Scientist: The target is a bacterial methylmalonyl-CoA epimerase: MTGLSHIGIATTDIEEAAKTWLLLGFQFVHTTEVPDQKVKVAKLRYGGLIVELLEPTSDDSPIKGFLDKKGPGIHHLAIEVDDMEHKIDEFLNSGIKMIDKKPRIGAAGKPIAFIHPSSTGGVLVELEQD

The starting minibinder is: SEKERARRMMLEIPRFLIAAYEEMMASEESSEEALRKFVQKVIDFMRQFWRENGNDDEGGFWEDEENLERFLRLPQ

Predicted starting complex, target first:
């Protein structure tokens, strides 16, 4: 693991949730909508720590499904690695359950892989090739 | 109340992340080891967080193939 990319937080209301994060010292960066994912994203930062608050924009958003089943909380953790295949093999050999036993290609055209949340406290962990 | 407790626990996530992040940045260990410890702290925190919210089925939401496939098909 070579770096922390970001942490995704599921919430029902970005504006309300963001008040607490800003009060505690996070800085607002920007808000964007991702129509394909049916989510609104508020990007916050605390130094190098990037947090994305995720609000569903419709009832069929995957974030809405998460909120209905688990409630607000950490949805995913994205981590950078420098040798994706070696890292996947290392996790598998350590008994960690992987969603992906081989890399897949992410939206940016780079290798990604997911650790199964049963091994990571119910948090979906995404590995990203730096 | 249960609702008030849930609110207080949601306040604890940013507090925890700030503390864990600052510990990682202050660490004298290698960057990789400090990051591994940060990740482990997040995992341990969220395991307890959901247990205290009455949601103790670790990974159960994600073991539903439909939920996982909906997320994995989106741009990352």

Where does it sit?

Colleague: Its first helix lies along target Trp21, Leu24 and Tyr46, its second reaches Leu77 and Val123, and a loop and third helix cover Phe66, His75 and Phe114. All structures and binding outcomes here are computed, and none has been checked by experiment.

Scientist: The first step is Y21F, W50Q and L74V. Binder Tyr21 hydrogen-bonds to target Gly48's backbone, Trp50 rests on Phe66 and Lys70, and Leu74 on Gln37 and Pro62. What happens?

Colleague: Predicted affinity is about level, so we keep the start. Phe21 still meets target Gly48 and Leu49 without the hydrogen bond, while Gln50 has no lasting contact. These losses seem tolerable.

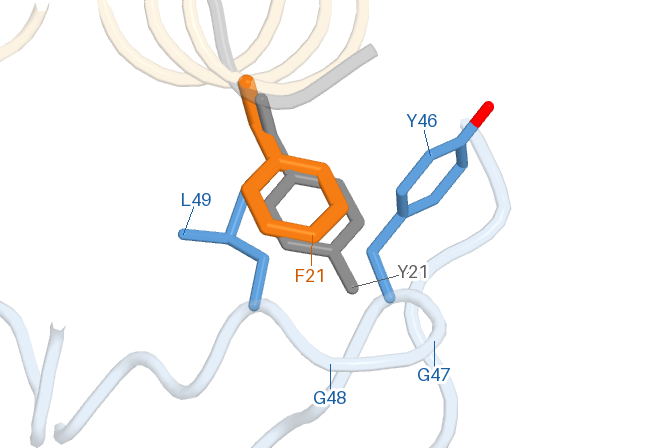
Y21F beside target Tyr46, Gly48 and Leu49, with the old side chain gray, the new one orange and target residues blue. Only one of the repeated predictions is pictured each time, with dashes for its possible hydrogen bonds; only those that persist from model to model count as bonds in the text.

Scientist: What about L17M, I43Y, W62Y and L72E? The original residues touch, in order, target Ile7 and Trp21; Thr120; Phe66, His75, Pro117 and Leu124; and Phe114.

Colleague: Computed binding goes down. Most contacts survive, but Glu72 puts a charge against target Phe114, which may be costly.

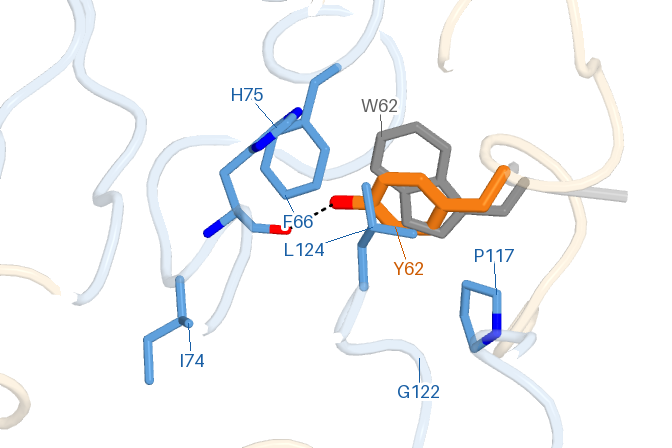
W62Y near target Phe66, His75, Pro117 and Leu124.

Scientist: And W62Y with I13D, V42L and E63D? Binder Ile13 sits against target Trp21, Gly73 and Ile74, Val42 grazes Ile74, and Glu63 touches His116.

Colleague: This scores below the start. Asp63 gains a salt bridge to target Lys97, but Asp13 leaves the hydrophobic patch and Tyr62 retains only Pro117. The lost packing probably outweighs the gain.

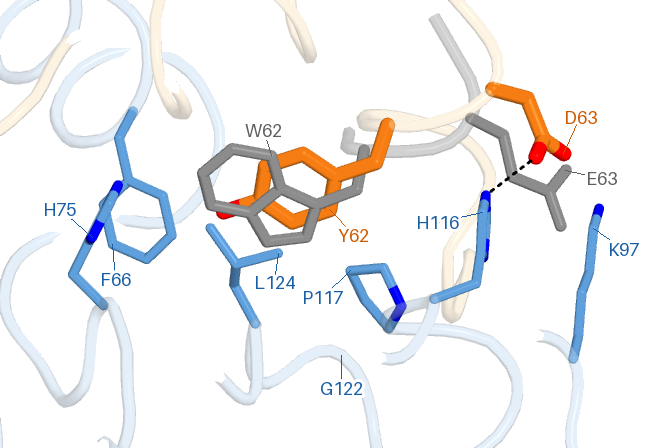
W62Y and E63D near target Phe66, Lys97, His116 and Pro117.

Scientist: Now P14A, Y21F, W62Y and L72I. Binder Pro14 touches target Trp21 and Leu24, Leu72 touches Phe114, and Tyr21 and Trp62 sit as before.

Colleague: That is predicted to improve binding, and all four enter the working design. Ile72 adds target Ile99 and a backbone hydrogen bond to Arg104, and binder Met10 settles against Trp21. Replacing proline may steady the first helix, though no mutation is isolated. Tyr62 has no consistent contact.

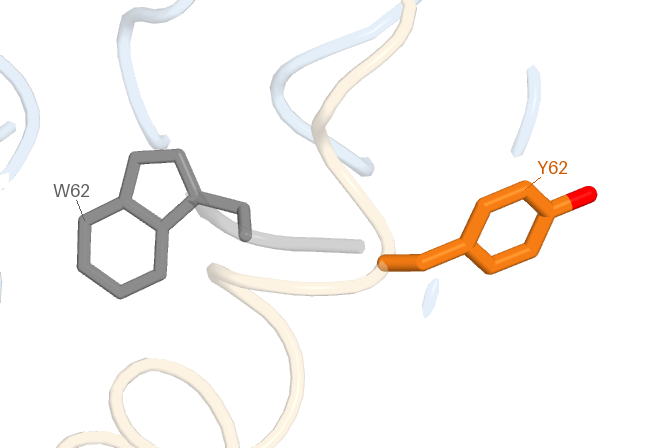
W62Y, with the old binder laid onto the new pose and no target residue close enough to draw.

Scientist: Next are W50D, F61N and D64W. Binder Trp50 leans on target Phe66 and Lys70, Phe61 now on Pro117 and Gly122, and Asp64 brushes Lys69.

Colleague: Computed binding holds steady, and the working design stays. Asp50 pairs with target Lys70, and Trp64 covers Phe66 and His75, perhaps making up for the two lost aromatics.

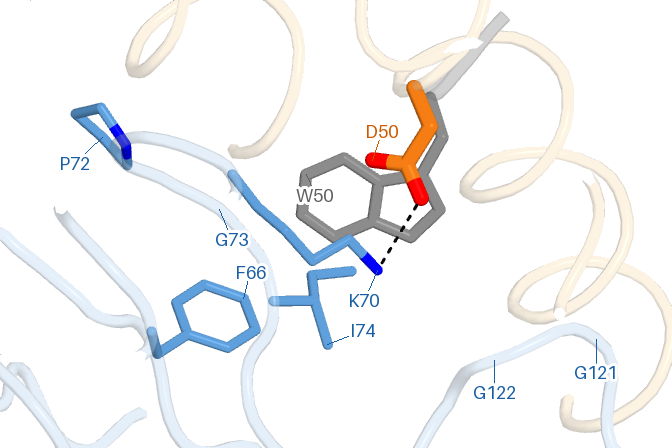
W50D near target Phe66 and Lys70.

Scientist: How do L11F, I13W, L17V and F38V fare? Binder Leu11 meets target Thr20 and Leu24, Ile13 and Leu17 share Trp21, and Phe38 covers Leu4 and Ile7.

Colleague: They are expected to reduce affinity sharply. Trp13 loses target Trp21, Val38 loses both partners, and Val17 keeps its neighbors with a shorter side chain. Together they probably spoil a close hydrophobic fit.

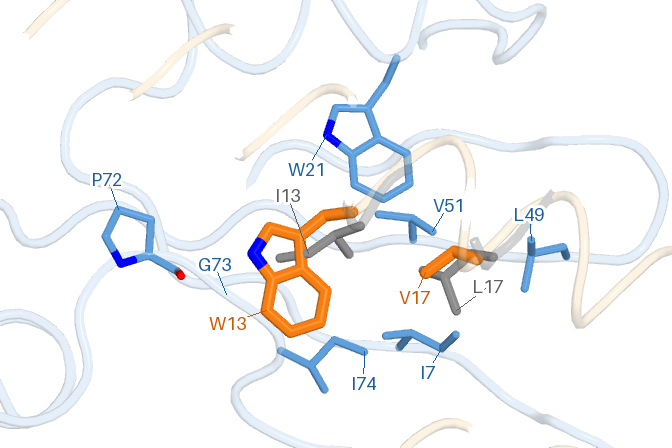
L17V and I13W near target Ile7, Trp21 and Ile74.

Scientist: Then M10L, M46A, R70L and F71S? Binder Met10 touches target Ile9, Ala17 and Trp21, and Met46 touches Ile74 and Val123. Arg70 bonds to Asp60's backbone, and Phe71 spans Ile63, His75 and Leu124.

Colleague: Predicted affinity is roughly unchanged, so none is kept. Leu10 stays by target Ala17, but Ala46 and Ser71 hardly reach the target, and Leu70 loses the bond. The contacts don't explain why this costs so little.

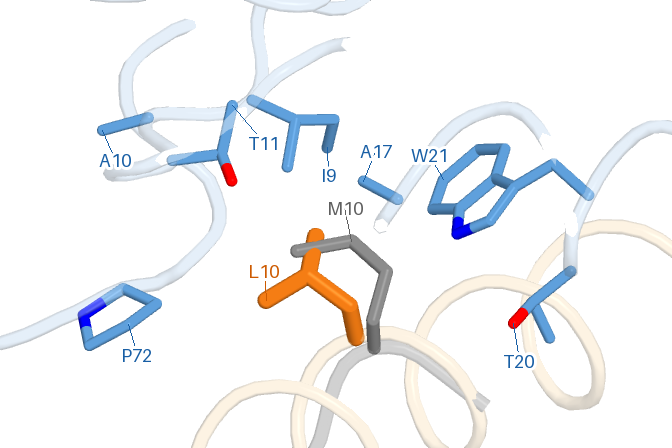
M10L near target Ile9, Ala17, Trp21 and Pro72.

Scientist: What of N55W, D57W and E65Y? Binder Asn55 bonds to the backbone of target Lys69 and Lys70, Asp57 has no regular partner, and Glu65 bonds to His116.

Colleague: They score level with the working design and are dropped. Trp55 lies against both lysines, Trp57 reaches target Gly121, and Tyr65 skims His116. Added packing may merely offset lost hydrogen bonds.

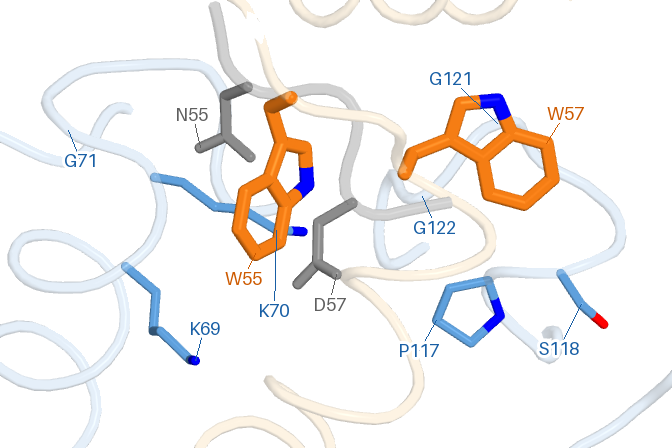
N55W and D57W near target Lys69, Lys70 and Gly121.

Scientist: Consider L17W, D57E, R70H and P75H. Binder Leu17 contacts target Ile7 and Trp21, Asp57 is free, Arg70 holds Asp60's backbone, and Pro75 sits by Asp36, Gln37 and Ala107.

Colleague: Computed binding goes down steeply. Trp17 also reaches target Leu49 and Leu77, and His75 bonds to His76 and Glu126. However, His70 loses its bond, and binder Phe21 and Glu22 lose their packing with Tyr46. The bulky tryptophan may wedge the first helix away.

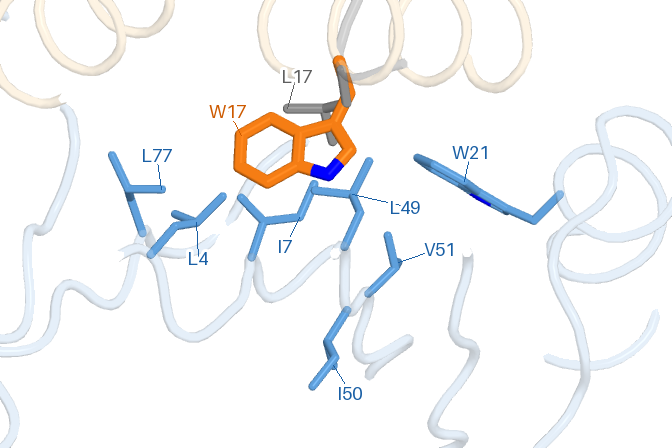
L17W among target Ile7, Trp21, Leu49 and Leu77.

Scientist: And A6E, M46N, F71M and L74V? Binder Ala6 has no firm contact, Met46 meets target Ile74 and Val123, Phe71 the patch around His75, and Leu74 Asp36 and Gln37.

Colleague: Predicted affinity is higher, and this becomes the working design. Glu6 hydrogen-bonds to target Thr11 and Thr12, and Asn46 to the backbone of Gly121 and Gly122. Met71 and Val74 share His75, with Val74 also on Pro62 and Ile63. Well-matched polar groups and repacking could both contribute.

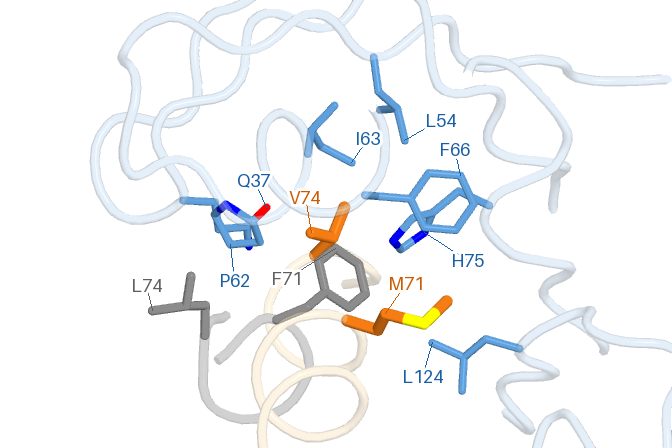
F71M and L74V near target Pro62, Ile63, Phe66 and His75.

Scientist: Now K3R, W50Q, F61I and P75A. Binder Lys3 touches target Glu16, Trp50 covers Phe66 and Lys70 through Gly73, Phe61 meets Phe66, Lys69 and Lys70, and Pro75 meets His76, Phe114, Leu124 and Glu126.

Colleague: Computed binding is much the same, so we keep none. Arg3 and Ile61 preserve their contacts, Gln50 retains only target Lys70, and Ala75 keeps His76 and Phe114. These positions appear fairly forgiving.

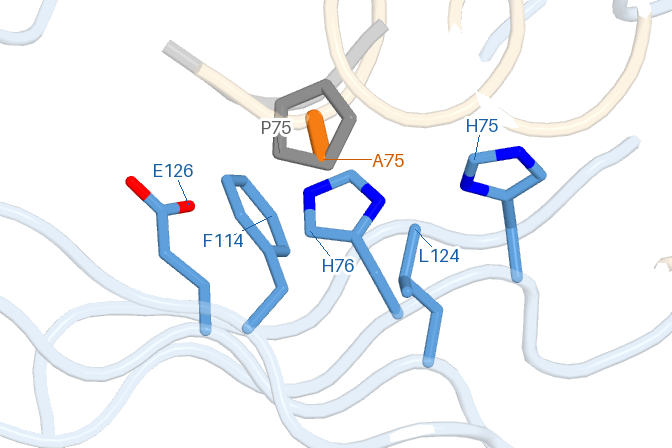
P75A near target His76, Phe114, Leu124 and Glu126.

Scientist: What about M9Q, V39L and E63D? Binder Met9 touches target Pro72, Val39 sits on Met1, Leu77 and Ile79, and Glu63 brushes Lys97 and His116.

Colleague: Predicted affinity hardly moves, and the working design stands. Leu39 holds only target Leu77, while Gln9 and Asp63 make little or no contact. The lost contacts probably contribute little here.

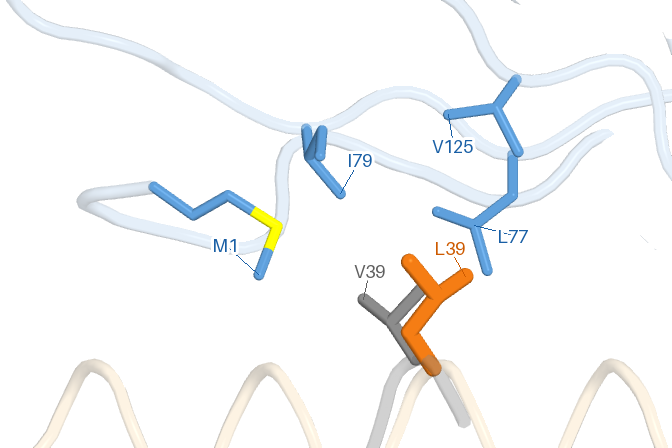
V39L near target Met1, Leu77 and Ile79.

Scientist: Suppose V39L and P75A, from those same contacts, come with I43F. Binder Ile43 touches only target Thr120.

Colleague: That is expected to enhance affinity, and all three are carried forward. Phe43 extends to target Val123 and Val125, Leu39 holds all three partners, and Ala75 keeps His76 and Phe114. The other two mutations appeared in neutral steps, so the ring on the valines is the likeliest cause, though it is never tested alone.

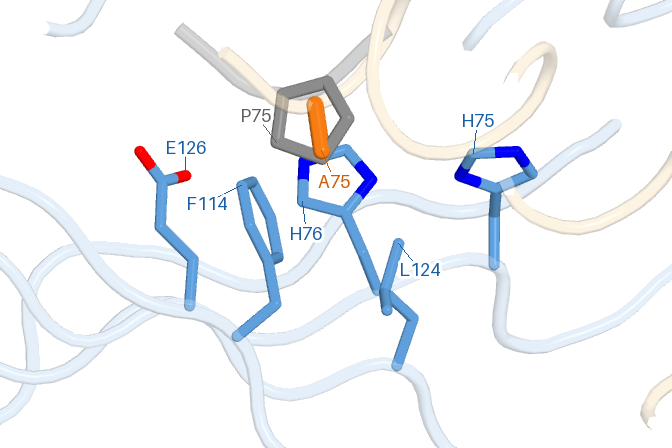
P75A beside target His76 and Phe114.

Scientist: Then R15Y, F43H, Y62W and E63D? Binder Arg15 touches target Leu24, Phe43 covers the valines, Tyr62 now bonds with His116 and Gly122, and Glu63 pairs with Lys97.

Colleague: These are predicted to impair binding. His43 loses both valines, Asp63 loses the salt bridge, and Tyr15 scarcely meets target Leu24, although Trp62 gains Phe66 and Leu124. Tyrosine at 43 also missed the valines, suggesting that this spot prefers a nonpolar ring.

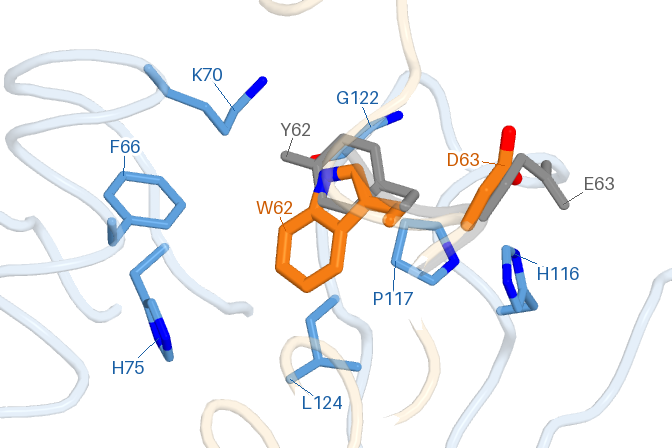
Y62W and E63D near target Phe66, His116, Pro117 and Gly122.

Scientist: How about K3R, R36E, W50Q and F61P? Binder Lys3 is now free, Arg36 touches target Met1 near the like-charged Lys87, and Trp50 and Phe61 share Phe66 and Lys70.

Colleague: Predicted affinity is lower. Glu36 removes the like-charge pairing, but Gln50 and Pro61 keep only target Lys70. K3R and W50Q were tolerated alongside Ile61, so uncovering Phe66 or constraining the loop with proline may be responsible.

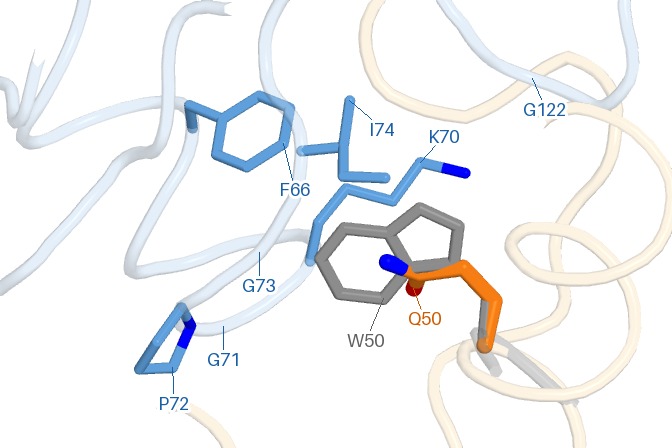
W50Q near target Phe66, Lys70 and Pro72.

Scientist: And F21Y, I72L and V74L, which restore starting residues? Binder Phe21 meets target Tyr46, Gly48 and Leu49; Ile72 meets Ile99, Phe114 and Leu124; and Val74 meets Pro62, Ile63 and His75.

Colleague: They score below the working design. Tyr21 regains its bond to target Gly48, Leu72 keeps the same partners, and Leu74 trades Pro62 for Gln37 and Val39. The binder's loop loses bonds to His116 and Lys97, perhaps because the third helix shifts.

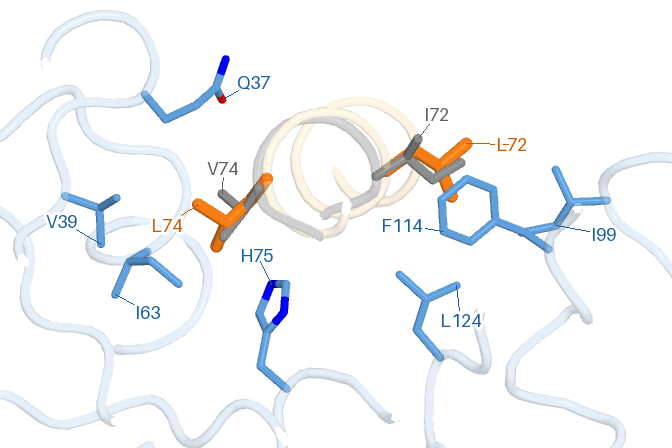
V74L and I72L near target Gln37, Ile63, Ile99 and Phe114.

Scientist: Which design is best overall?

Colleague: The one carrying A6E, P14A, Y21F, V39L, I43F, M46N, W62Y, F71M, L72I, L74V and P75A. Its predicted affinity is far higher than the start's, and the modelled interface is confident: SEKERERRMMLEIARFLIAAFEEMMASEESSEEALRKFLQKVFDFNRQFWRENGNDDEGGFYEDEENLERMIRVAQ

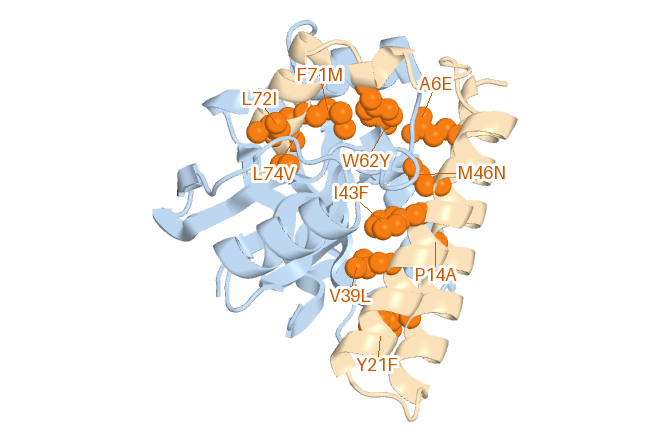
The final complex, with the target pale blue, the binder pale orange and side chains that differ from the start as orange spheres.

Scientist: So what does this target want?

Colleague: The predictions favor snug hydrophobic packing: binder Ile13, Leu17 and Phe38 around target Ile7 and Trp21, Phe21 by Tyr46 and Leu49, Phe43 on Val123 and Val125, Ile72 on Phe114, and Val74 by Ile63. They also favor polar groups with ready partners, such as Glu6 at target Thr11 and Thr12, and Asn46 at the Gly121 and Gly122 backbone. They argue against resizing binder residues 13 and 17, charges at 13 or 72, polar rings at 43, and leaving target Phe66 uncovered. Since the mutations always come in groups, each preference remains an inference.